# Reshaping a minibinder against a Peronosporaceae heme haloperoxidase family protein

The target was a heme haloperoxidase family profile domain-containing protein from Peronosporaceae, possibly a single domain of it: MVSFTRSLAAAGIAMAVTSSSTLALEEGDYFRPASSVTSGIYGTTAAYRRSPCPALNTLANHGYLPRNGQNITHDMLSTALENVYNIGSGVAAILVSQVPDTINLDYLGIHNKIEHDASLAHTDAYYGYDPMKANETLAEDLFSRAGSDGLLTNKIVAATRKDRGKTCNAENPECQYGVKAQTLAFLEASVLLMALGTGDTISVEHARSFIMDEKFPADYEAPKSTVGVVELLARAATLKAESLV

The starting design was a 64-residue minibinder with three helices: MTDEEAIRALKLVLDYEPDPEDVDDFFRDIGYFLSGGKLETYEDRKAFGQKEFREALEELEARR

In silico complex, binder last:
């Protein structure tokens, strides 16, 4: 029932606003575009652009970056990384320095720029899959390594990275697991544990949400402490030290 | 990861002697990344990476 003066004006405006609001996505709302209109292949003409990085794709799927994954500036990237993932301004500056001033997310799919071989959950470029797609077999392998507590730890992630490198070298005739790939793999592991997880661990349930669905878990909380350069380098050193023993 | 665990890892990597190439490339890789891809030579990249890791170690030791 429409109330008198307030409701007629409010109902008219509210119905138009409500109809407009119920048909439109707001920042924070999850929407993953259909694969038929989405691609992470560099140079794609798809309406929706995505990347090999689940953390960035999650931002786009929730509207913290442009949902179409296009015309993303350094300021947009650094703001989203800082505000949503609590990544420190120093780390954000380093991360955005790796790309041009404005990009579409498929830029990150250029082989050996940001996309790399021996990824935890993405197929090597040699095999020809779209860089944005997580490989279900690789992802389930990673998840299967969690202990009875359902947690992926620094040690588990480091061991998985080592296995991915071995498989790349042994089976991929075009394997490139050098300077950029190893650096990006350290970042992948650091982001997984520190920003997406709790600092030292991430639950399989949360890892699956980010990696497979590119969706924030309902109980996701950004790290309590800002992810800074010292913390990033400490994590990288820990992962490297694990590889030396 | 505790600060003490991180300090041990940093010291191991910074002072690693059994196969210098295993850590030299690591310093080069990180140095290149931290510079935003601007350093041109292997030695400049490695030196910058070593410097940044040593500074991180010093910061962690200061927190003790």
């Amino acid at each position: 029932m429409v109330s008198f003066t307030r409701s007629l004006a409010a109902a008219g405006i509210a119905m138009a606003v409500t109809s407009s609001s119920t048909l439109a996505l707001e920042e924070g709302d999850y929407f993953r575009p259909a694969s038929s209109v989405t691609s992470g292949i560099y140079g794609t003409t798809a309406a929706y652009r995505r990347s090999p990085c689940p953390a960035l794709n999650t931002l786009a799927n929730h509207g913290y970056l442009p949902r179409n994954g296009q015309n993303i500036t350094h300021d947009m990237l650094s703001t989203a990384l800082e505000n949503v993932y609590n990544i420190g301004s120093g780390v954000a500056a380093i991360l955005v320095s790796q790309v041009p001033d404005t990009i579409n997310l498929d830029y990150l799919g250029i082989h050996n720029k940001i996309e790399h071989d021996a990824s935890l959950a993405h197929t090597d470029a040699y095999y020809g899959y779209d860089p944005m797609k997580a490989n279900e077999t690789l992802a389930e392998d990673l998840f299967s390594r969690a202990g009875s507590d359902g947690l992926l730890t620094n040690k588990i992630v480091a061991a998985t990275r080592k296995d991915r490198g071995k498989t790349c070298n042994a089976e991929n005739p075009e394997c490139q697991y050098g300077v950029k790939a190893q650096t990006l793999a350290f970042l992948e592991a650091s982001v997984l544990l520190m920003a997406l997880g709790t600092g030292d661990t991430i639950s399989v349930e949360h890892a699956r949400s980010f990696i497979m669905d590119e969706k924030f878990p309902a109980d996701y909380e950004a790290p309590k402490s800002t992810v800074g350069v010292v913390e990033l380098l400490a994590r990288a050193a820990t992962l490297k030290a694990e590889s030396l023993v | 990861m505790t600060d003490e665990e991180a300090i041990r890892a940093l010291k191991l990597v910074l002072d690693y002697e059994p196969d210098p190439e295993d850590v030299d490339d690591f310093f080069r890789d990180i140095g290149y990344f931290l510079s935003g891809g601007k350093l041109e030579t292997y030695e400049d990249r490695k030196a910058f990476g070593q410097k940044e890791f040593r500074e991180a170690l010093e910061e962690l030791e200061a927190r003790r």

The site was largely helical. Binder helices 1 and 3 lay against the target stretch from V230 to L244, rich in alanine and other nonpolar residues but including the charged E231 and K240. Binder helix 2 also reached target I94, Q98, V179, F186 and L187.

Each candidate was built from and compared with the best design so far, called the parent. All structures and outcomes were computed predictions rather than measurements.

## 1. L12Y, V13I and E17F

With L12Y, V13I and E17F, affinity for the target was predicted to increase. In helix 1, Y12 kept the contact with target A241, while I13 lay against target A237 and K240 instead of K240 and A241. Loop residue E17 had lacked a steady partner, but F17 packed against target K240 and L244, and binder P18 replaced Y16 against L244. The added nonpolar cover plausibly helped, although no substitution was tested alone. This candidate became the parent.

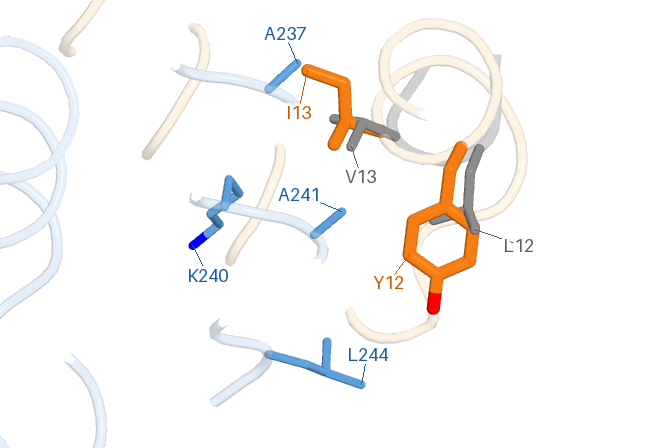
V13I and L12Y are shown near target A237, K240, A241 and L244, with old side chains gray, new ones orange and target residues blue. Here and below, any dashes link polar atoms that lie close in one sampled model; the discussion ignores those that don't recur across predictions.

## 2. I13M, L34Q and E52K

The I13M, L34Q and E52K variant showed poorer predicted binding. M13 retained the partners of isoleucine, and position 52 in helix 3 remained peripheral. In helix 2, Q34 kept target I94 but lost target L233. A polar amide may have suited these greasy neighbors poorly, or flexible methionine may have cost more to immobilize. The parent was retained.

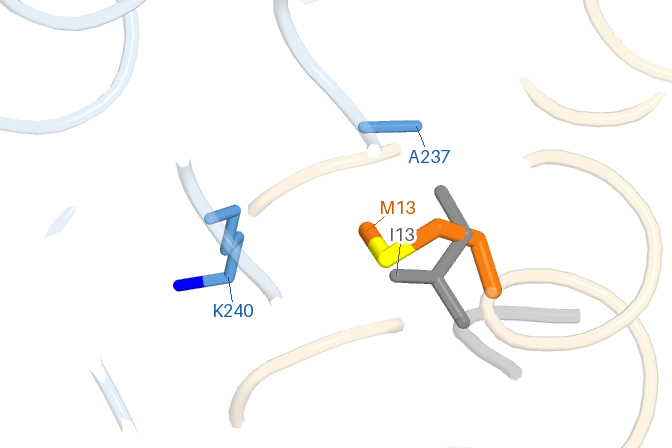
I13M is shown beside target A237 and K240.

## 3. Y12L, F26N and I30D

Together, Y12L, F26N and I30D were predicted to strongly disfavor complex formation. No reliable bound arrangement emerged. In the parent's helix 2, F26 had rested on target T183, F186 and K240, and I30 on target T183 and L187. Burying an amide and a carboxylate there would probably strip them of water without compensation. The candidate was discarded.

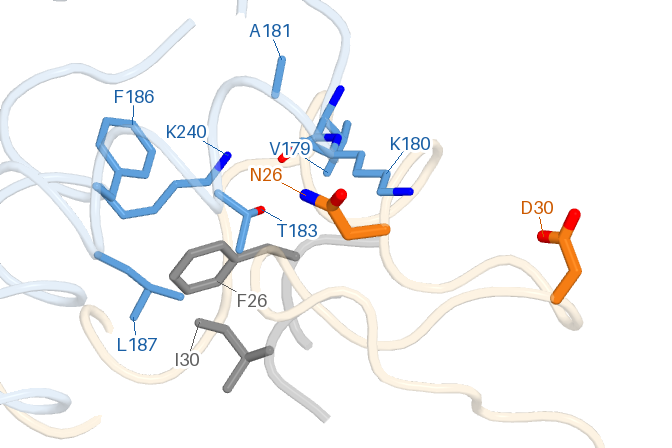
F26N and I30D are overlaid on the parent's pose near target T183, F186, L187 and K240.

## 4. A6P, F17L and G36E

A6P, F17L and G36E had a roughly neutral influence on modelled binding. P6 in helix 1 settled against target A234, and loop residue E36 reached target A93 and S97, where the old residues had only grazed the surface. However, L17 lost the phenylalanine's hold on target K240 and L244, and binder M1 and F26 shed some packing. Gains and losses may have cancelled, and the parent stayed.

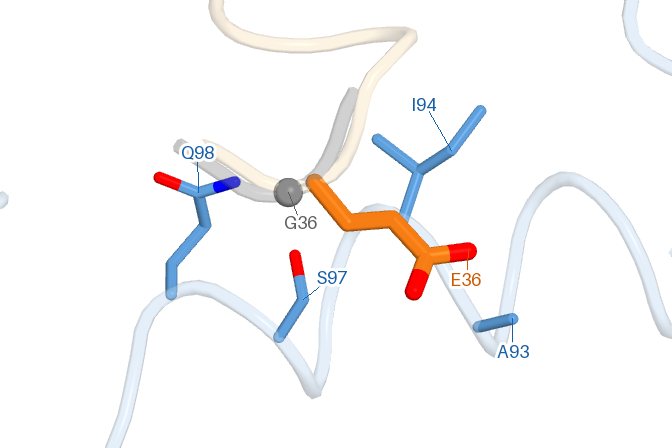
G36E is shown with target A93, I94, S97 and Q98.

## 5. D29E, F33I and L34A

Once D29E, F33I and L34A were made, the binder was expected to grip the target more tightly than the parent did. All lay in helix 2. The longer E29 gave up a hydrogen bond to the backbone of target K180 but extended its packing from target K180 and T183 to V179. I33 kept the backbone hydrogen bond to target Q98 and contact with L187, while losing packing on Q98 and L184. A34 merely brushed target I94, whereas leucine had covered I94 and L233.

These changes, mostly losses, did not readily explain the gain, though smaller side chains may have let the helix seat better. This candidate became the parent.

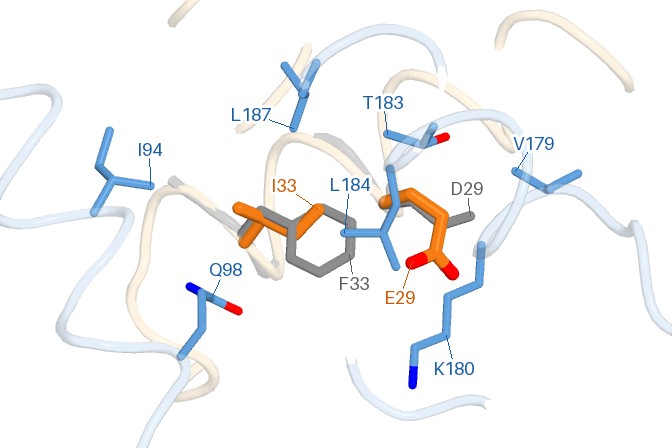
F33I and D29E are shown among target Q98, V179, K180, T183, L184 and L187.

## 6. F17H, E29P and E59D

With F17H, E29P and E59D, predicted affinity fell sharply. The more polar H17 lost target K240 and L244, and binder I33 lost target L187. P29 and D59 kept their predecessors' partners, but proline lacks the backbone amide hydrogen that a helix uses and may have distorted helix 2. The parent was kept.

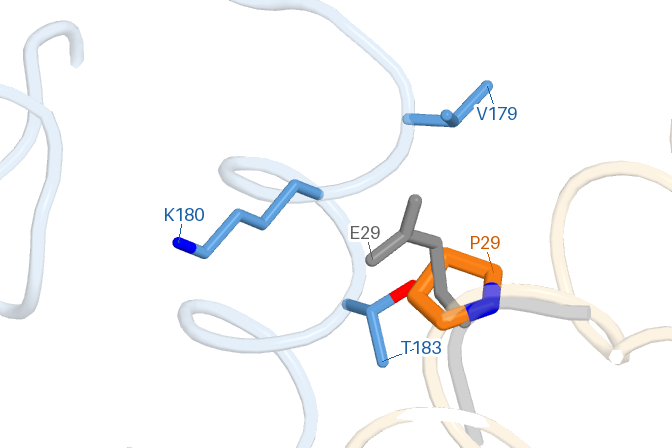
E29P is shown against target V179, K180 and T183.

## 7. I30F, E52Y and R63K

The I30F, E52Y and R63K variant showed far poorer computed binding. F30 added target L233 to its partners, and Y52 packed against target V229 and L233, which glutamate had only skimmed. K63 in helix 3, however, lost the salt bridge to target E231. Lysine keeps the charge of arginine but lacks its reach and broad hydrogen-bonding group. That loss, or crowding by the new rings, may have outweighed the extra packing. Nothing was carried forward.

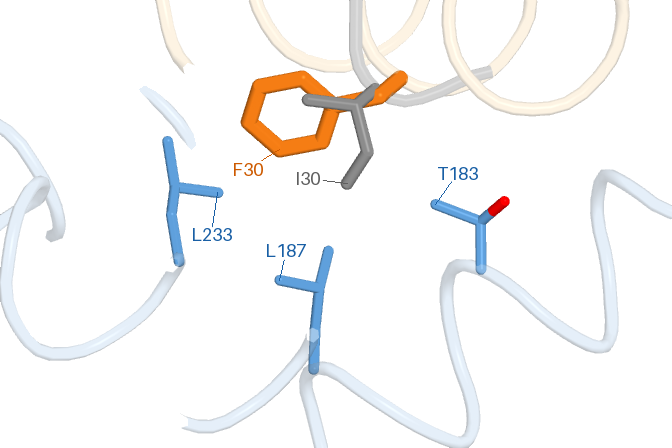
I30F is shown with target T183, L187 and L233.

## 8. L10N, P18V and A56L

L10N, P18V and A56L were predicted to weigh heavily against complex formation. The binder could not be placed with confidence. In the parent, L10 in helix 1 had covered target A234 and A237, P18 had met target L244, and A56 in helix 3 had fitted against target V230 and L233. Asparagine was perhaps too polar for its patch, and leucine too large for the alanine's space. The parent remained.

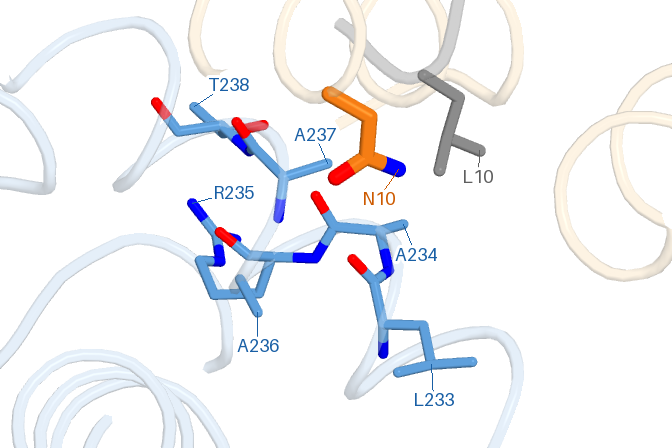
L10N is overlaid on the parent's pose beside target L233 through T238.

## 9. D25V, A56W and R63E

D25V, A56W and R63E strongly disfavored modelled binding. No dependable complex was obtained. D25 in helix 2 had touched target V179, and the effect of valine there was unclear. Tryptophan probably overfilled the space beside target V230 and L233, while E63 would have faced target E231 with a like charge. The candidate was set aside.

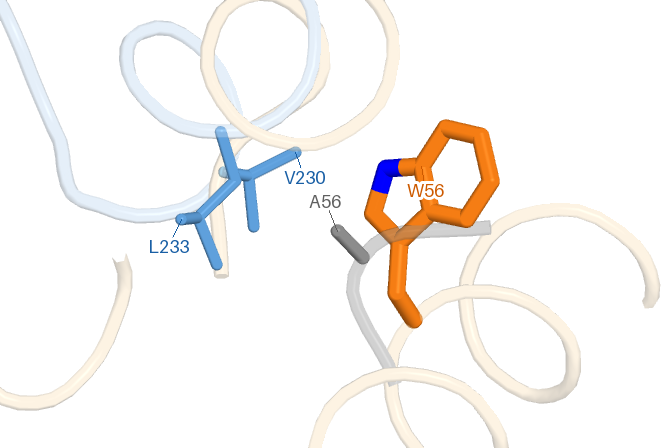
A56W is superimposed on the parent's pose near target V230 and L233.

## 10. R28E, I33S and R63W

Once R28E, I33S and R63W were made, the predicted grip was far looser than the parent's. The binding geometry was uncertain. R28 in helix 2 had scarcely reached target V179, so the other substitutions offered likelier explanations: small, polar serine could hardly replace isoleucine against target L187, and tryptophan could not form a salt bridge with target E231. The parent stood.

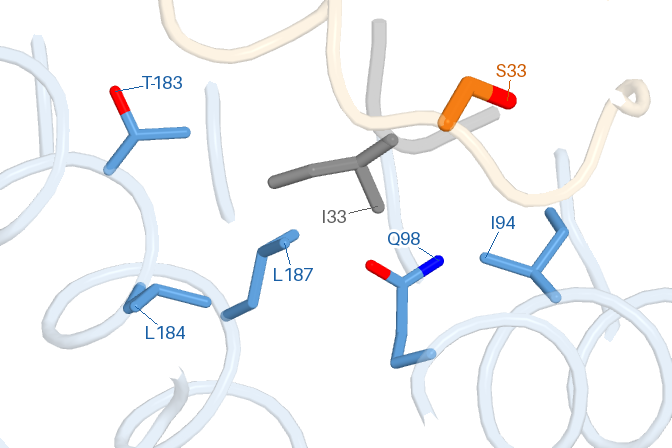
I33S is overlaid on the parent's pose among target I94, Q98, T183, L184 and L187.

## 11. M1D, L10Q and E29L

With M1D, L10Q and E29L, affinity was expected to drop steeply. No trustworthy placement was found. The terminal M1 had made a backbone hydrogen bond to target D200 and packed against target A234, R235 and T238. Aspartate might have forfeited that packing and repelled D200. Q10 again put an amide at a nonpolar patch, and L29 removed a negative charge near target K180. None was adopted.

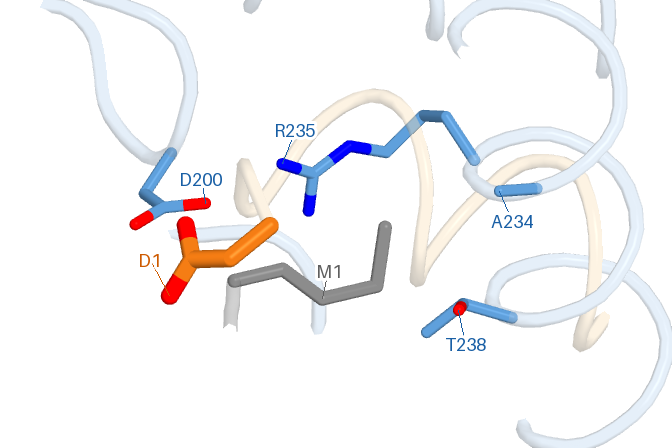
M1D is superimposed on the parent's pose with target D200, A234, R235 and T238.

## 12. E29L, I33M and F53M

The E29L, I33M and F53M variant showed poorer predicted binding. L29 kept the glutamate's partners, M33 added packing on target Q98 and L184, and M53 in helix 3 reached target A237 as well as L233, although binder I30 lost target T183. The contacts alone did not explain the decline. Losing the charge near target K180 or adding flexible methionines may have contributed. The parent was retained.

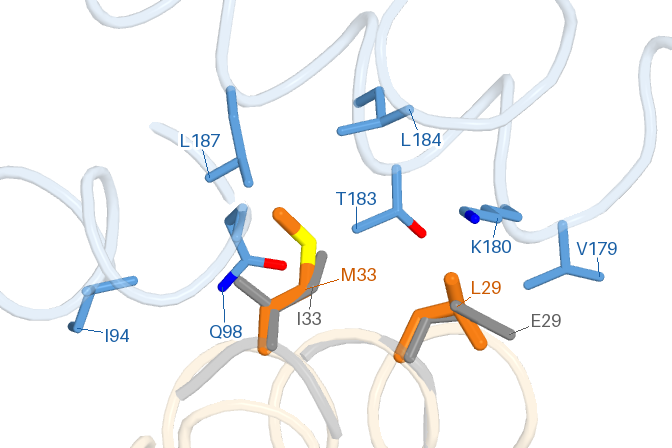
I33M and E29L are shown near target Q98, V179, K180, T183, L184 and L187.

## 13. G36H, E52Y and R63Q

G36H, E52Y and R63Q were computed to greatly disfavor complex formation. The new contacts could not be assigned reliably. G36 and E52 had sat at the margins, near target S97 and V229 respectively, where rings might have been awkward to accommodate. Neutral Q63 would also have lost the charge pairing with target E231. The candidate was dropped.

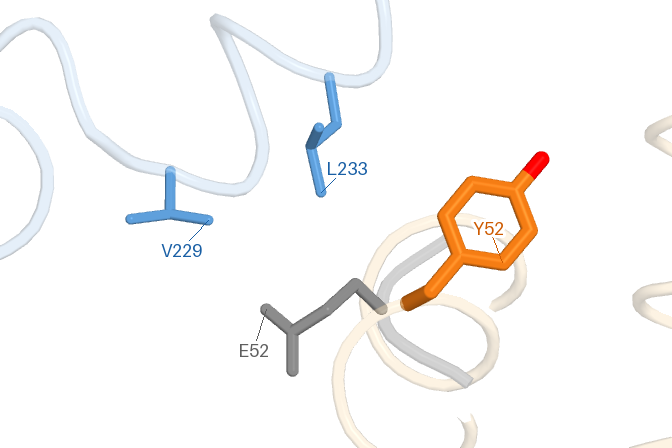
E52Y is overlaid on the parent's pose beside target V229 and L233.

## 14. D22T, E59R and R63W

D22T, E59R and R63W severely impaired modelled binding. No convincing bound structure resulted. In the parent, D22 in helix 2 had formed a salt bridge with target K240, and R63 another with target E231. Removing both was a plausible cause, though R59 may also have disturbed the packing against target V230. The parent was unchanged.

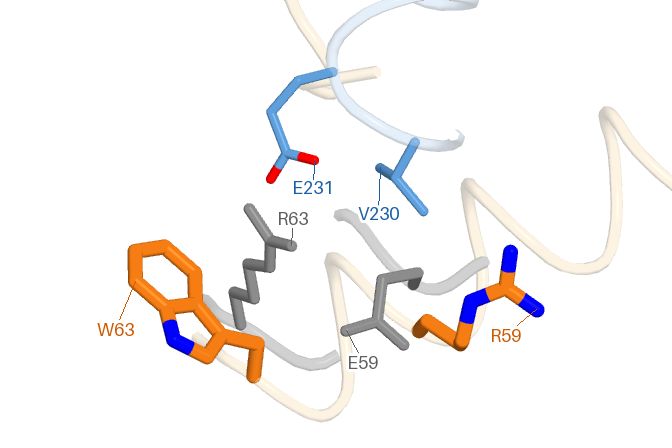
R63W and E59R are superimposed on the parent's pose near target V230 and E231.

## 15. Y12M, V23Q and L60F

Once Y12M, V23Q and L60F were made, the binder was expected to hold the target far more loosely. Its position was poorly defined. Y12 had covered target A241 and L244, V23 in helix 2 had grazed target K240, and L60 in helix 3 had rested on target V230. Losing the ring at 12, adding polarity at 23 or crowding at 60 could each have mattered. The parent was kept.

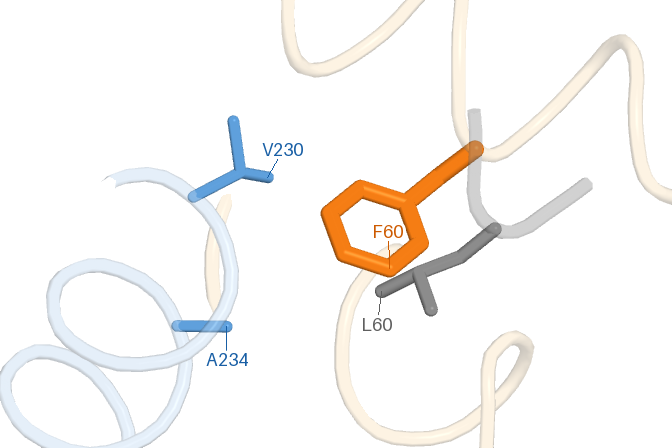
L60F is shown with target V230 and A234.

## What the target wants from a binder

The best design was candidate 5, which carried L12Y, V13I, E17F, D29E, F33I and L34A. It had a confidently modelled interface and was predicted to bind better than the start.

Its sequence was: MTDEEAIRALKYILDYFPDPEDVDDFFREIGYIASGGKLETYEDRKAFGQKEFREALEELEARR

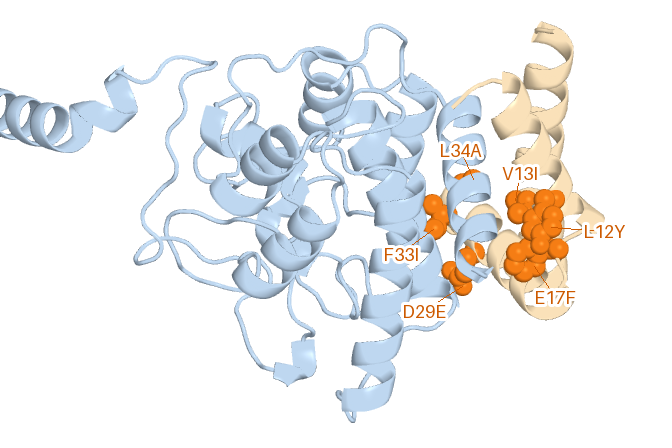
The final complex is shown with the target pale blue, the binder pale orange and side chains that differ from the start as orange spheres.

The predictions favored a nonpolar binder face matched in size to the target surface. Binder M1, A9, L10, Y12, I13, F17 and P18 covered the target from A234 to L244, and phenylalanine at 17 held contacts that glutamate, leucine and histidine did not. Binder F26, I30 and I33 covered target T183, F186 and L187, while binder F53, a small A56 and L60 fitted around target V230 and L233.

They also favored complementary charges: binder D22 at target K240, E29 near target K180, and R63 at target E231. Every candidate that replaced R63 fared far worse, even with lysine, although each carried other substitutions too.

With the same caution, the predictions argued against polar residues at binder positions 10, 26, 30 and 33, bulky ones at 56, and proline or leucine at 29. Added contacts alone did not ensure better predicted binding.